The target was a thioredoxin family protein from Bacteroidota.

Target sequence: MKWIELKEAGQLEAINKASSEKAQIIFKHSTQCNISADAMDEMNKMDAEAWYLDLLAHRDISNLIAEQYQIRHQSPQVLVIKNNEVVYHESHWRIKAEVIKEASAS

Starting nanobody (both chains numbered sequentially): QVKLEESGGGLVQAGGSLRLSCAASGSIDGIDYYGWFRQAPGKEREFVADIDTGDGRTYYADSVKGRFTIYRDNYKNTVYLQMNSLKPEDTAVYYCNAMDDEGDEEYWGQGTQVTVSS

Predicted starting complex, target first:
Amino acid sequence: MKWIELKEAGQLEAINKASSEKAQIIFKHSTQCNISADAMDEMNKMDAEAWYLDLLAHRDISNLIAEQYQIRHQSPQVLVIKNNEVVYHESHWRIKAEVIKEASAS
Amino acid sequence: QVKLEESGGGLVQAGGSLRLSCAASGSIDGIDYYGWFRQAPGKEREFVADIDTGDGRTYYADSVKGRFTIYRDNYKNTVYLQMNSLKPEDTAVYYCNAMDDEGDEEYWGQGTQVTVSS
């Protein structure tokens, strides 16, 4: 897994644009939470690229994601974006690498 | 602060049923997730079932799907796990889990023993 920091609100526009050519993965993570650590271990099973959002540092960006895509915030949370739309999202211990890989394909 | 208290465990014969309860108290308004996990002696803790409090979606481990049902009673702030068609392999300590997504806080109960005899 290659993690790219999502630390500026302007990066959401770049993510949307890139999603027209390749599925984009956003992962919301809290460094103070065991559920987030377990979810990150699951994500690390993939050979893929994803946007890492530090929830403690960037709650403003987390709020923009929830508003922009109309997906209720959860922690941890993964979102898969294609063509400016969330085609898959999941949270907590339901986050599974194989499901994300399948949602990213096609 | 959130407190989770499990009850309803016990000894049951294979093929029998039990209902586990998880009573939640304290600052529970922020809880978005309740789950059940179990741990048998010498094994890793494993996921059993969960429920999302916002949309009511449930999810089950394959080993229990069709036999176990998770549900809530919002008036009692209680999450239940109905366990049917129990097998000796279901023997474990069962733990209730909750997550406050806005506060990034997770909570665990102390566990309740379920023993299924052959």
């Amino acid at each position: 897994m290659k993690w790219i920091e999502l630390k500026e609100a302007g990066q959401l526009e770049a993510i949307n644009k890139a999603s027209s050519e390749k599925a984009q993965i956003i992962f919301k993570h809290s460094t103070q939470c065991n559920i987030s650590a377990d979810a990150m271990d699951e994500m690390n099973k993939m050979d893929a690229e994803a946007w890492y959002l530090d929830l403690l540092a960037h709650r403003d960006i987390s709020n923009l994601i929830a508003e922009q895509y109309q997906i209720r915030h959860q922690s941890p949370q993964v979102l898969v974006i294609k063509n400016n739309e969330v085609v898959y999202h999941e949270s907590h211990w339901r986050i599974k690498a194989e499901v994300i890989k399948e949602a990213s394909a096609s | 602060q959130v407190k989770l208290e499990e009850s309803g465990g016990g000894l049951v014969q294979a093929g029998g049923s039990l209902r586990l309860s998880c009573a939640a108290s304290g600052s529970i308004d922020g809880i978005d997730y309740y789950g059940w996990f179990r741990q048998a002696p010498g094994k890793e803790r494993e996921f059993v079932a969960d429920i999302d409090t916002g949309d009511g979606r449930t999810y089950y481990a394959d080993s229990v799907k069709g036999r176990f049902t998770i549900y809530r009673d919002n008036y009692k702030n209680t999450v239940y796990l109905q366990m049917n068609s129990l097998k000796p392999e279901d023997t474990a300590v069962y733990y209730c889990n909750a997550m406050d997504d806005e506060g990034d806080e997770e909570y665990w109960g102390q566990g309740t023993q379920v023993t299924v005899s052959s």

Every structure and effect here came from computer prediction, and nothing was measured in a lab.

## Candidate 1: positions 33 and 57

The binder substitutions Tyr33His and Arg57Phe were predicted to impair binding, so the starting design remained the baseline. Tyr33 had rested against target His92 and Trp93, while Arg57 had formed a salt bridge with target Glu90 and a backbone hydrogen bond with target Arg94. Phenylalanine cannot form that bridge, but the new complex was too uncertain to blame either substitution.

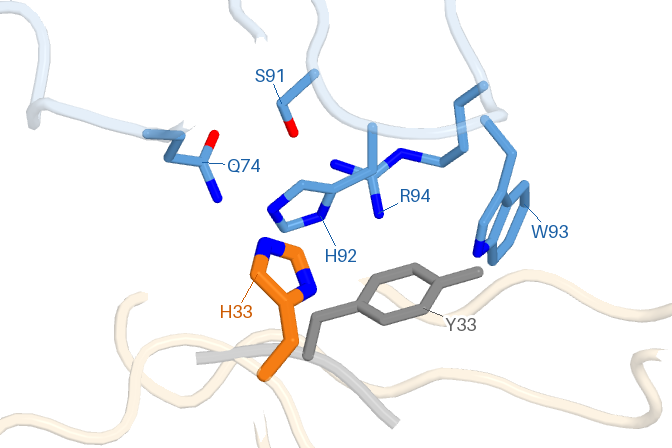
Tyr33His near target His92, Trp93 and Arg94, with the old side chain gray, the new one orange and target residues blue. Here and below, any dashes link polar atoms that lie close in one sampled model; a bond that most other predictions lack is treated as absent in the text.

## Candidate 2: positions 59 and 99

With Tyr59Ile and Met99Tyr, predicted binding was much weaker. Binder Tyr59 had lain against target Arg94, and Met99 against target Cys33 and Ile35. No reliable binding arrangement emerged, leaving the cause open.

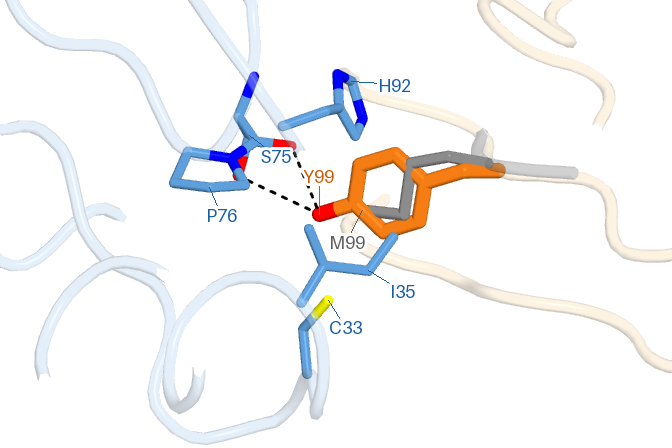
Met99Tyr with target Cys33, Ile35 and His92.

## Candidate 3: position 54

Gly54Ile, in CDR2, was expected to help and became the baseline. Glycine had only grazed target Arg72, whereas isoleucine packed against it, and neighboring binder Asp55 gained a salt bridge to the same arginine. The hydrocarbon side chain plausibly steadied this flexible residue among the binder's acids.

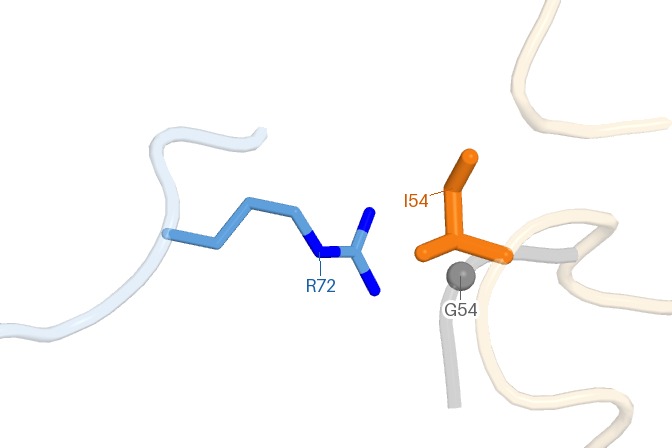
Gly54Ile beside target Arg72.

## Candidate 4: position 101

Asp101Tyr, in CDR3, ranked about level with the baseline and was not kept. Tyrosine retained a backbone hydrogen bond to target His73 but gave up aspartate's contacts with target Gln74, Ser75 and His92. Those contacts apparently contributed little on balance.

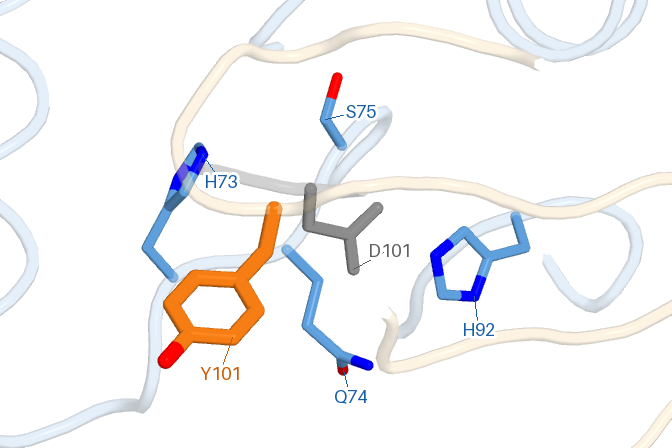
Asp101Tyr with target His73, Gln74, Ser75 and His92.

## Candidate 5: positions 99, 105 and 106

Together, Met99Ile, Glu105Tyr and Glu106Asp were predicted to improve binding, and all were carried forward. Ile99 kept methionine's contacts with target Cys33 and Ile35. Tyr105 reached target Gln32, where glutamate had made no lasting contact. The shorter Asp106 preserved the hydrogen bonds to target Asn34 and added one to the backbone of target Ile35.

Binder Phe37 and Asn97 also met Ile35, although Tyr33 left it. A closer fit around this stretch of the target seemed likely, but no single substitution could be credited.

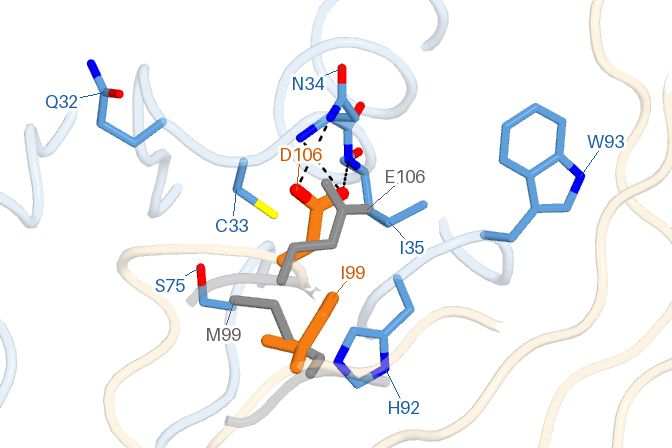
Glu106Asp and Met99Ile around target Cys33, Asn34 and Ile35.

## Candidate 6: position 33

Tyr33Asp, in CDR1, ranked worse. Aspartate stayed against target His92, adding a hydrogen bond to it and a salt bridge to target Arg94. However, binder Asp32 lost its bridge to target Arg72, and Phe37 and Asn97 came away from target Ile35. The ring's bulk may have supported the surrounding fit in a way the new polar contacts could not.

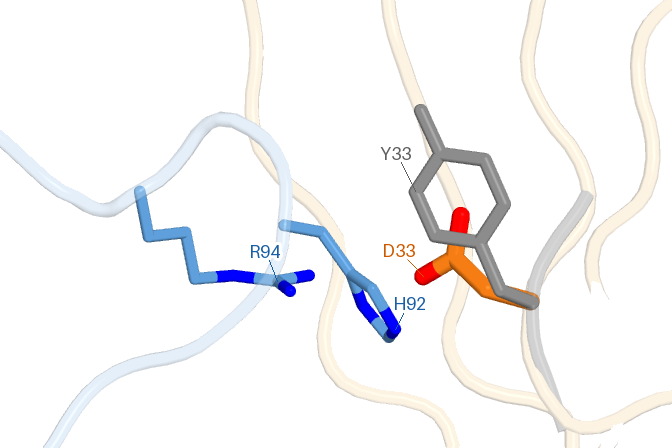
Tyr33Asp with target His92 and Arg94.

## Candidate 7: positions 59 and 104

Combining Tyr59Trp with Asp104Tyr was computed to be highly unfavorable. Binder Trp59 still touched target Arg94 but no longer target Trp93. Tyr104 spread across target Leu55, Leu56, Arg59 and His73, at the price of aspartate's salt bridge to Arg59. Binder Glu102 and Gly103 also lost backbone hydrogen bonds. Wider contact evidently did not compensate, though either substitution could have been responsible.

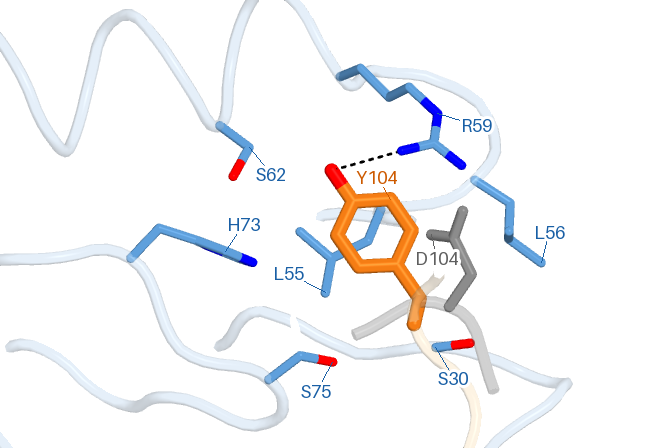
Asp104Tyr among target Leu55, Leu56, Arg59 and His73.

## Candidate 8: positions 34, 101 and 103

Tyr34Val, Asp101Tyr and Gly103Arg left predicted binding essentially unchanged and were not adopted. Binder position 34 made no persistent target contact with either residue. Tyr101 added packing against target His73 and a backbone hydrogen bond to target Arg59, while Arg103 lost glycine's backbone hydrogen bond to target Ser75. Gains and losses may have canceled.

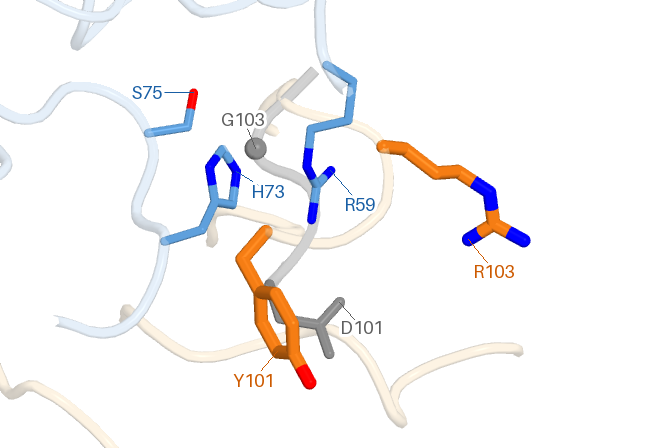
Asp101Tyr and Gly103Arg with target Arg59, His73 and Ser75.

## Candidate 9: position 52

Asp52Pro was expected to hurt badly. This CDR2 aspartate had held target Arg72 through a salt bridge and target Gln74 through a hydrogen bond, whereas proline merely brushed target Arg94. Binder Ile54 also lost Arg72, and Arg57 lost its bridge to target Glu90, suggesting that the acid helped position the whole loop.

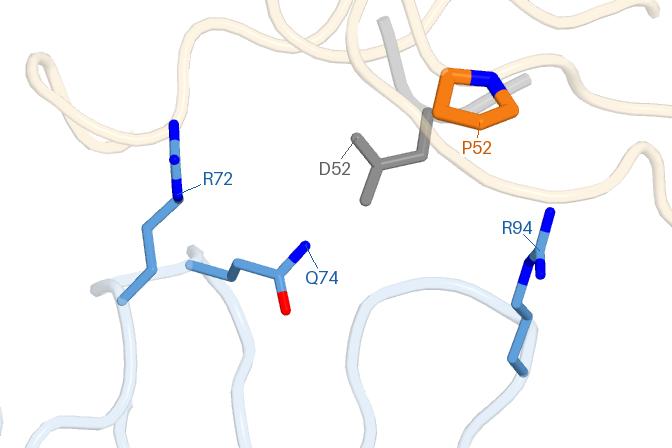
Asp52Pro with target Arg72, Gln74 and Arg94.

## Candidate 10: positions 52 and 105

The pair Asp52Asn and Tyr105His ranked far worse. Binder His105 kept tyrosine's contact with target Gln32, but Asn52 held neither target Arg72 nor Gln74, and the bridge from binder Arg57 to target Glu90 disappeared again. Asparagine resembles aspartate without the charge, so this fitted a need for an acid at 52, although a cost from His105 could not be excluded.

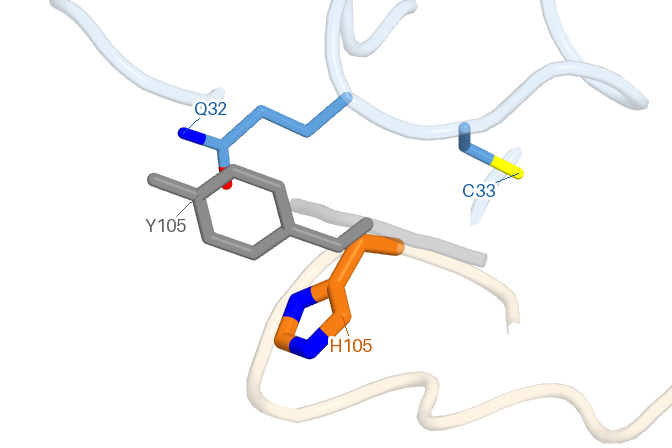
Tyr105His beside target Gln32 and Cys33.

## Candidate 11: position 106

Predicted binding fell sharply with Asp106Gly. The binder's aspartate had nestled against target Cys33 and Asn34, hydrogen bonding to Asn34 and to the backbone of both Asn34 and Ile35. Glycine kept none of this. These target residues begin a helix, where exposed backbone NH groups suit a carboxylate, which probably explained the size of the loss.

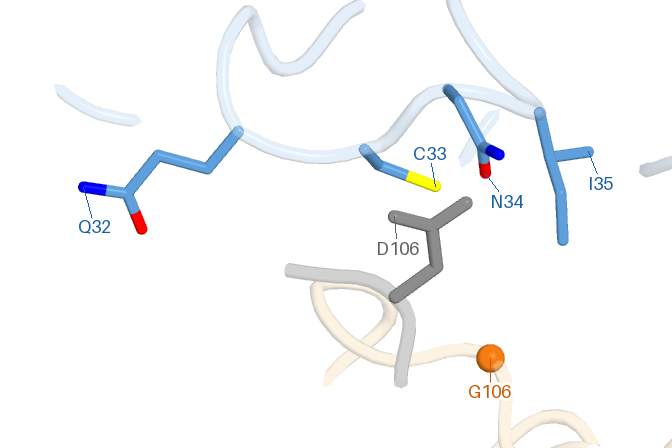
Asp106Gly with target Cys33, Asn34 and Ile35.

## Candidate 12: position 104

Asp104Met was computed to be unfavorable. Methionine preserved the backbone hydrogen bond to target Ser30 and the contact with target Leu56, but could only lean against target Arg59 instead of pairing with its charge. Binder Gly103 also lost its bond to target Ser75. As with tyrosine here, packing appeared to be a poor replacement for the salt bridge.

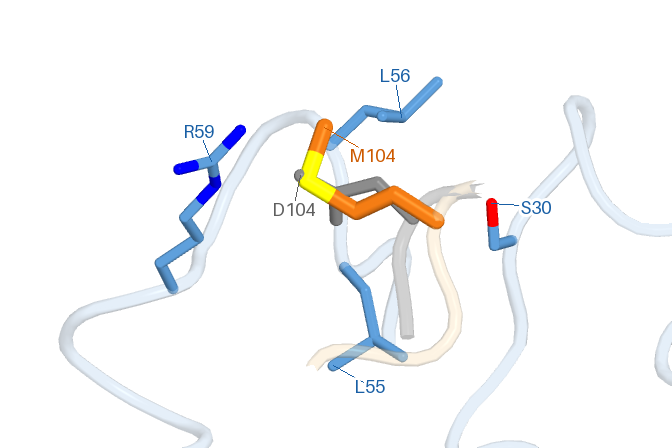
Asp104Met with target Ser30, Leu56 and Arg59.

## Candidate 13: position 103

On its own, Gly103Arg was predicted to impair binding. The backbone hydrogen bond to target Ser75 vanished, and arginine only skimmed target Leu56 and Arg59. Binder Glu102 and Asp104 lost contacts too. Glycine may have allowed a favorable loop shape, and the companion substitutions in candidate 8 may have offset its removal.

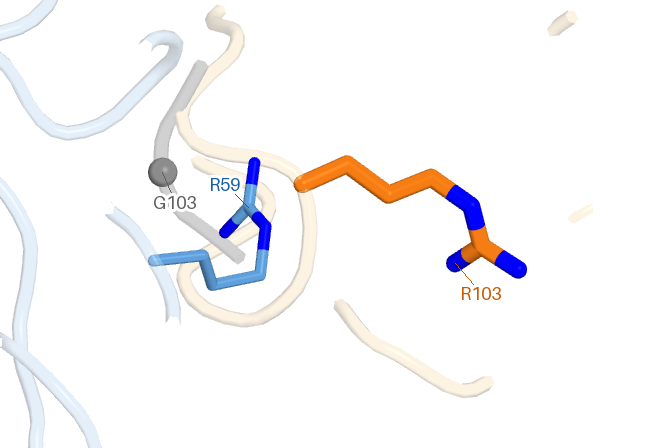
Gly103Arg near target Arg59, with the old binder superimposed on the new pose.

## Candidate 14: position 50

Asp50Trp, in CDR2, ranked much worse. Tryptophan touched target Ile35, His92 and Trp93 but sacrificed the salt bridge to target Arg94. Binder Asp52 lost its hydrogen bond to target Gln74, and Arg57 its bonds to target Glu90 and Arg94. The large neutral ring probably disrupted a connected polar network.

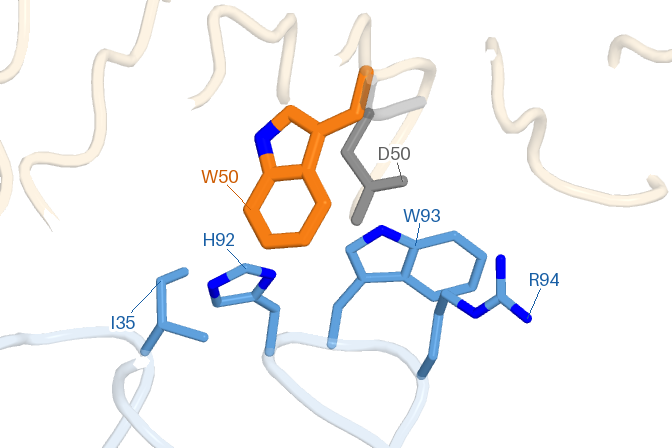
Asp50Trp among target Ile35, His92, Trp93 and Arg94.

## Candidate 15: positions 33 and 104

Predicted binding was weaker with Tyr33Val and Asp104Ser. Binder Val33 still met target His92. Ser104 replaced the salt bridge to target Arg59 with a hydrogen bond and no longer reached target Leu56. The result agreed with earlier losses of the ring at 33 and the charge at 104, without separating them.

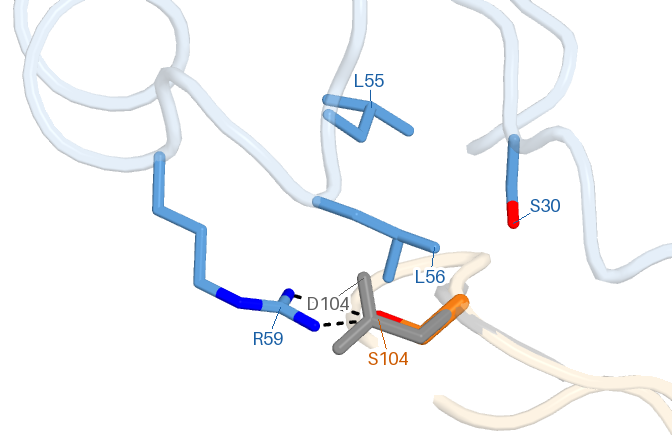
Asp104Ser with target Ser30, Leu56 and Arg59.

## Candidate 16: positions 102, 105 and 106

Glu102Tyr, Tyr105Thr and Asp106Val together were expected to hurt severely. Binder Tyr102 kept a backbone hydrogen bond to target Arg59 but not to target His73, and Thr105 lost target Gln32. Val106 touched target Ile35 without any of aspartate's hydrogen bonds. The binder also shifted on the target. Losing Asp106 was a likely contributor, given the glycine result.

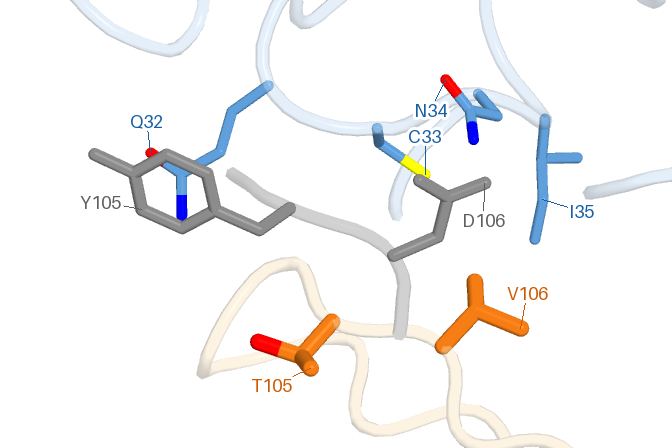
Asp106Val and Tyr105Thr along target Gln32, Cys33, Asn34 and Ile35.

## Candidate 17: positions 58 and 101

Thr58Glu with Asp101Tyr ranked better and became the baseline. Binder position 58 only grazed target Arg94 before and after, position 101 kept its backbone hydrogen bond to target His73, and Ile99 lost target Cys33. These contacts did not explain the gain. Longer-range attraction between Glu58 and Arg94 was possible, but Thr58Glu was never tested alone, and Asp101Tyr had been neutral only on an earlier baseline.

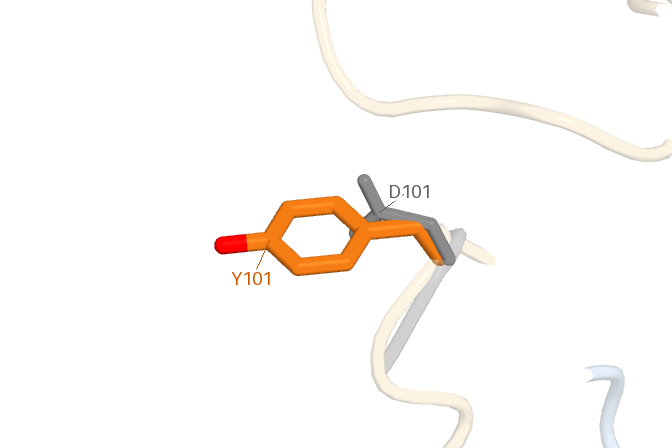
Asp101Tyr, with no target residue near enough to be drawn.

## Candidate 18: positions 28 and 32

The CDR1 substitutions Ile28Val and Asp32Gly were computed to be unfavorable. Binder position 28 had no stable target contact either way, while Gly32 lost the salt bridge to target Arg72. Binder residues 101 to 103 also lost backbone hydrogen bonds to target His73 and Ser75. The missing acid was the more obvious suspect, though it was not isolated.

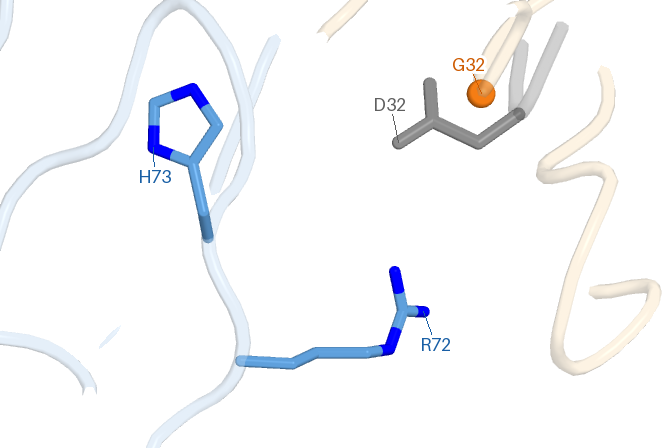
Asp32Gly near target Arg72 and His73.

## The resulting design

Candidate 17 was the best overall, carrying Gly54Ile, Thr58Glu, Met99Ile, Asp101Tyr, Glu105Tyr and Glu106Asp. It ranked far better than the starting nanobody, and its interface was predicted with confidence.

Final sequence: QVKLEESGGGLVQAGGSLRLSCAASGSIDGIDYYGWFRQAPGKEREFVADIDTIDGREYYADSVKGRFTIYRDNYKNTVYLQMNSLKPEDTAVYYCNAIDYEGDYDYWGQGTQVTVSS

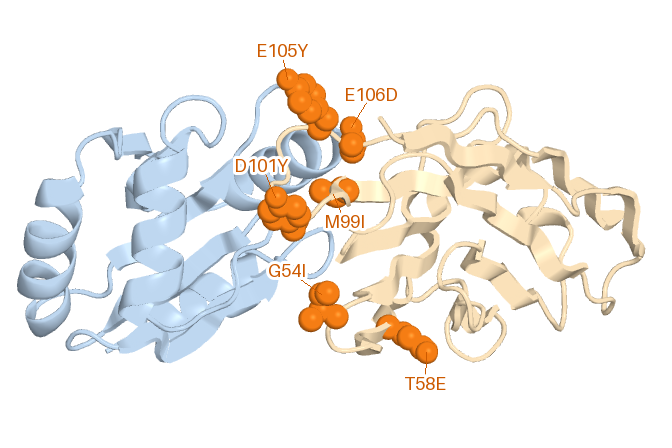
The final complex, with the target pale blue, the binder pale orange and side chains that differ from the start as orange spheres.

Above all, the predictions favored well-placed acids on the binder: Asp50 against target Arg94, Asp52 against target Arg72 and Gln74, Asp104 against target Arg59, and Asp106 at the helix start formed by target Asn34 and Ile35. Binder Asp32 and Asp55 also paired with Arg72, and Arg57 with target Glu90.

Around those anchors, they favored hydrophobic Ile54 against target Arg72, aromatic Tyr33 against target His92, and the flexibility of Gly103 beside target Ser75. The best design also placed Ile99 on target Ile35, Tyr105 on target Gln32, and Phe37, Phe47 and Tyr59 on target Trp93, though none of these was tested alone.

The main thing the predictions disfavored was replacing an anchoring acid with a neutral residue, even a bulky one that touched more of the target.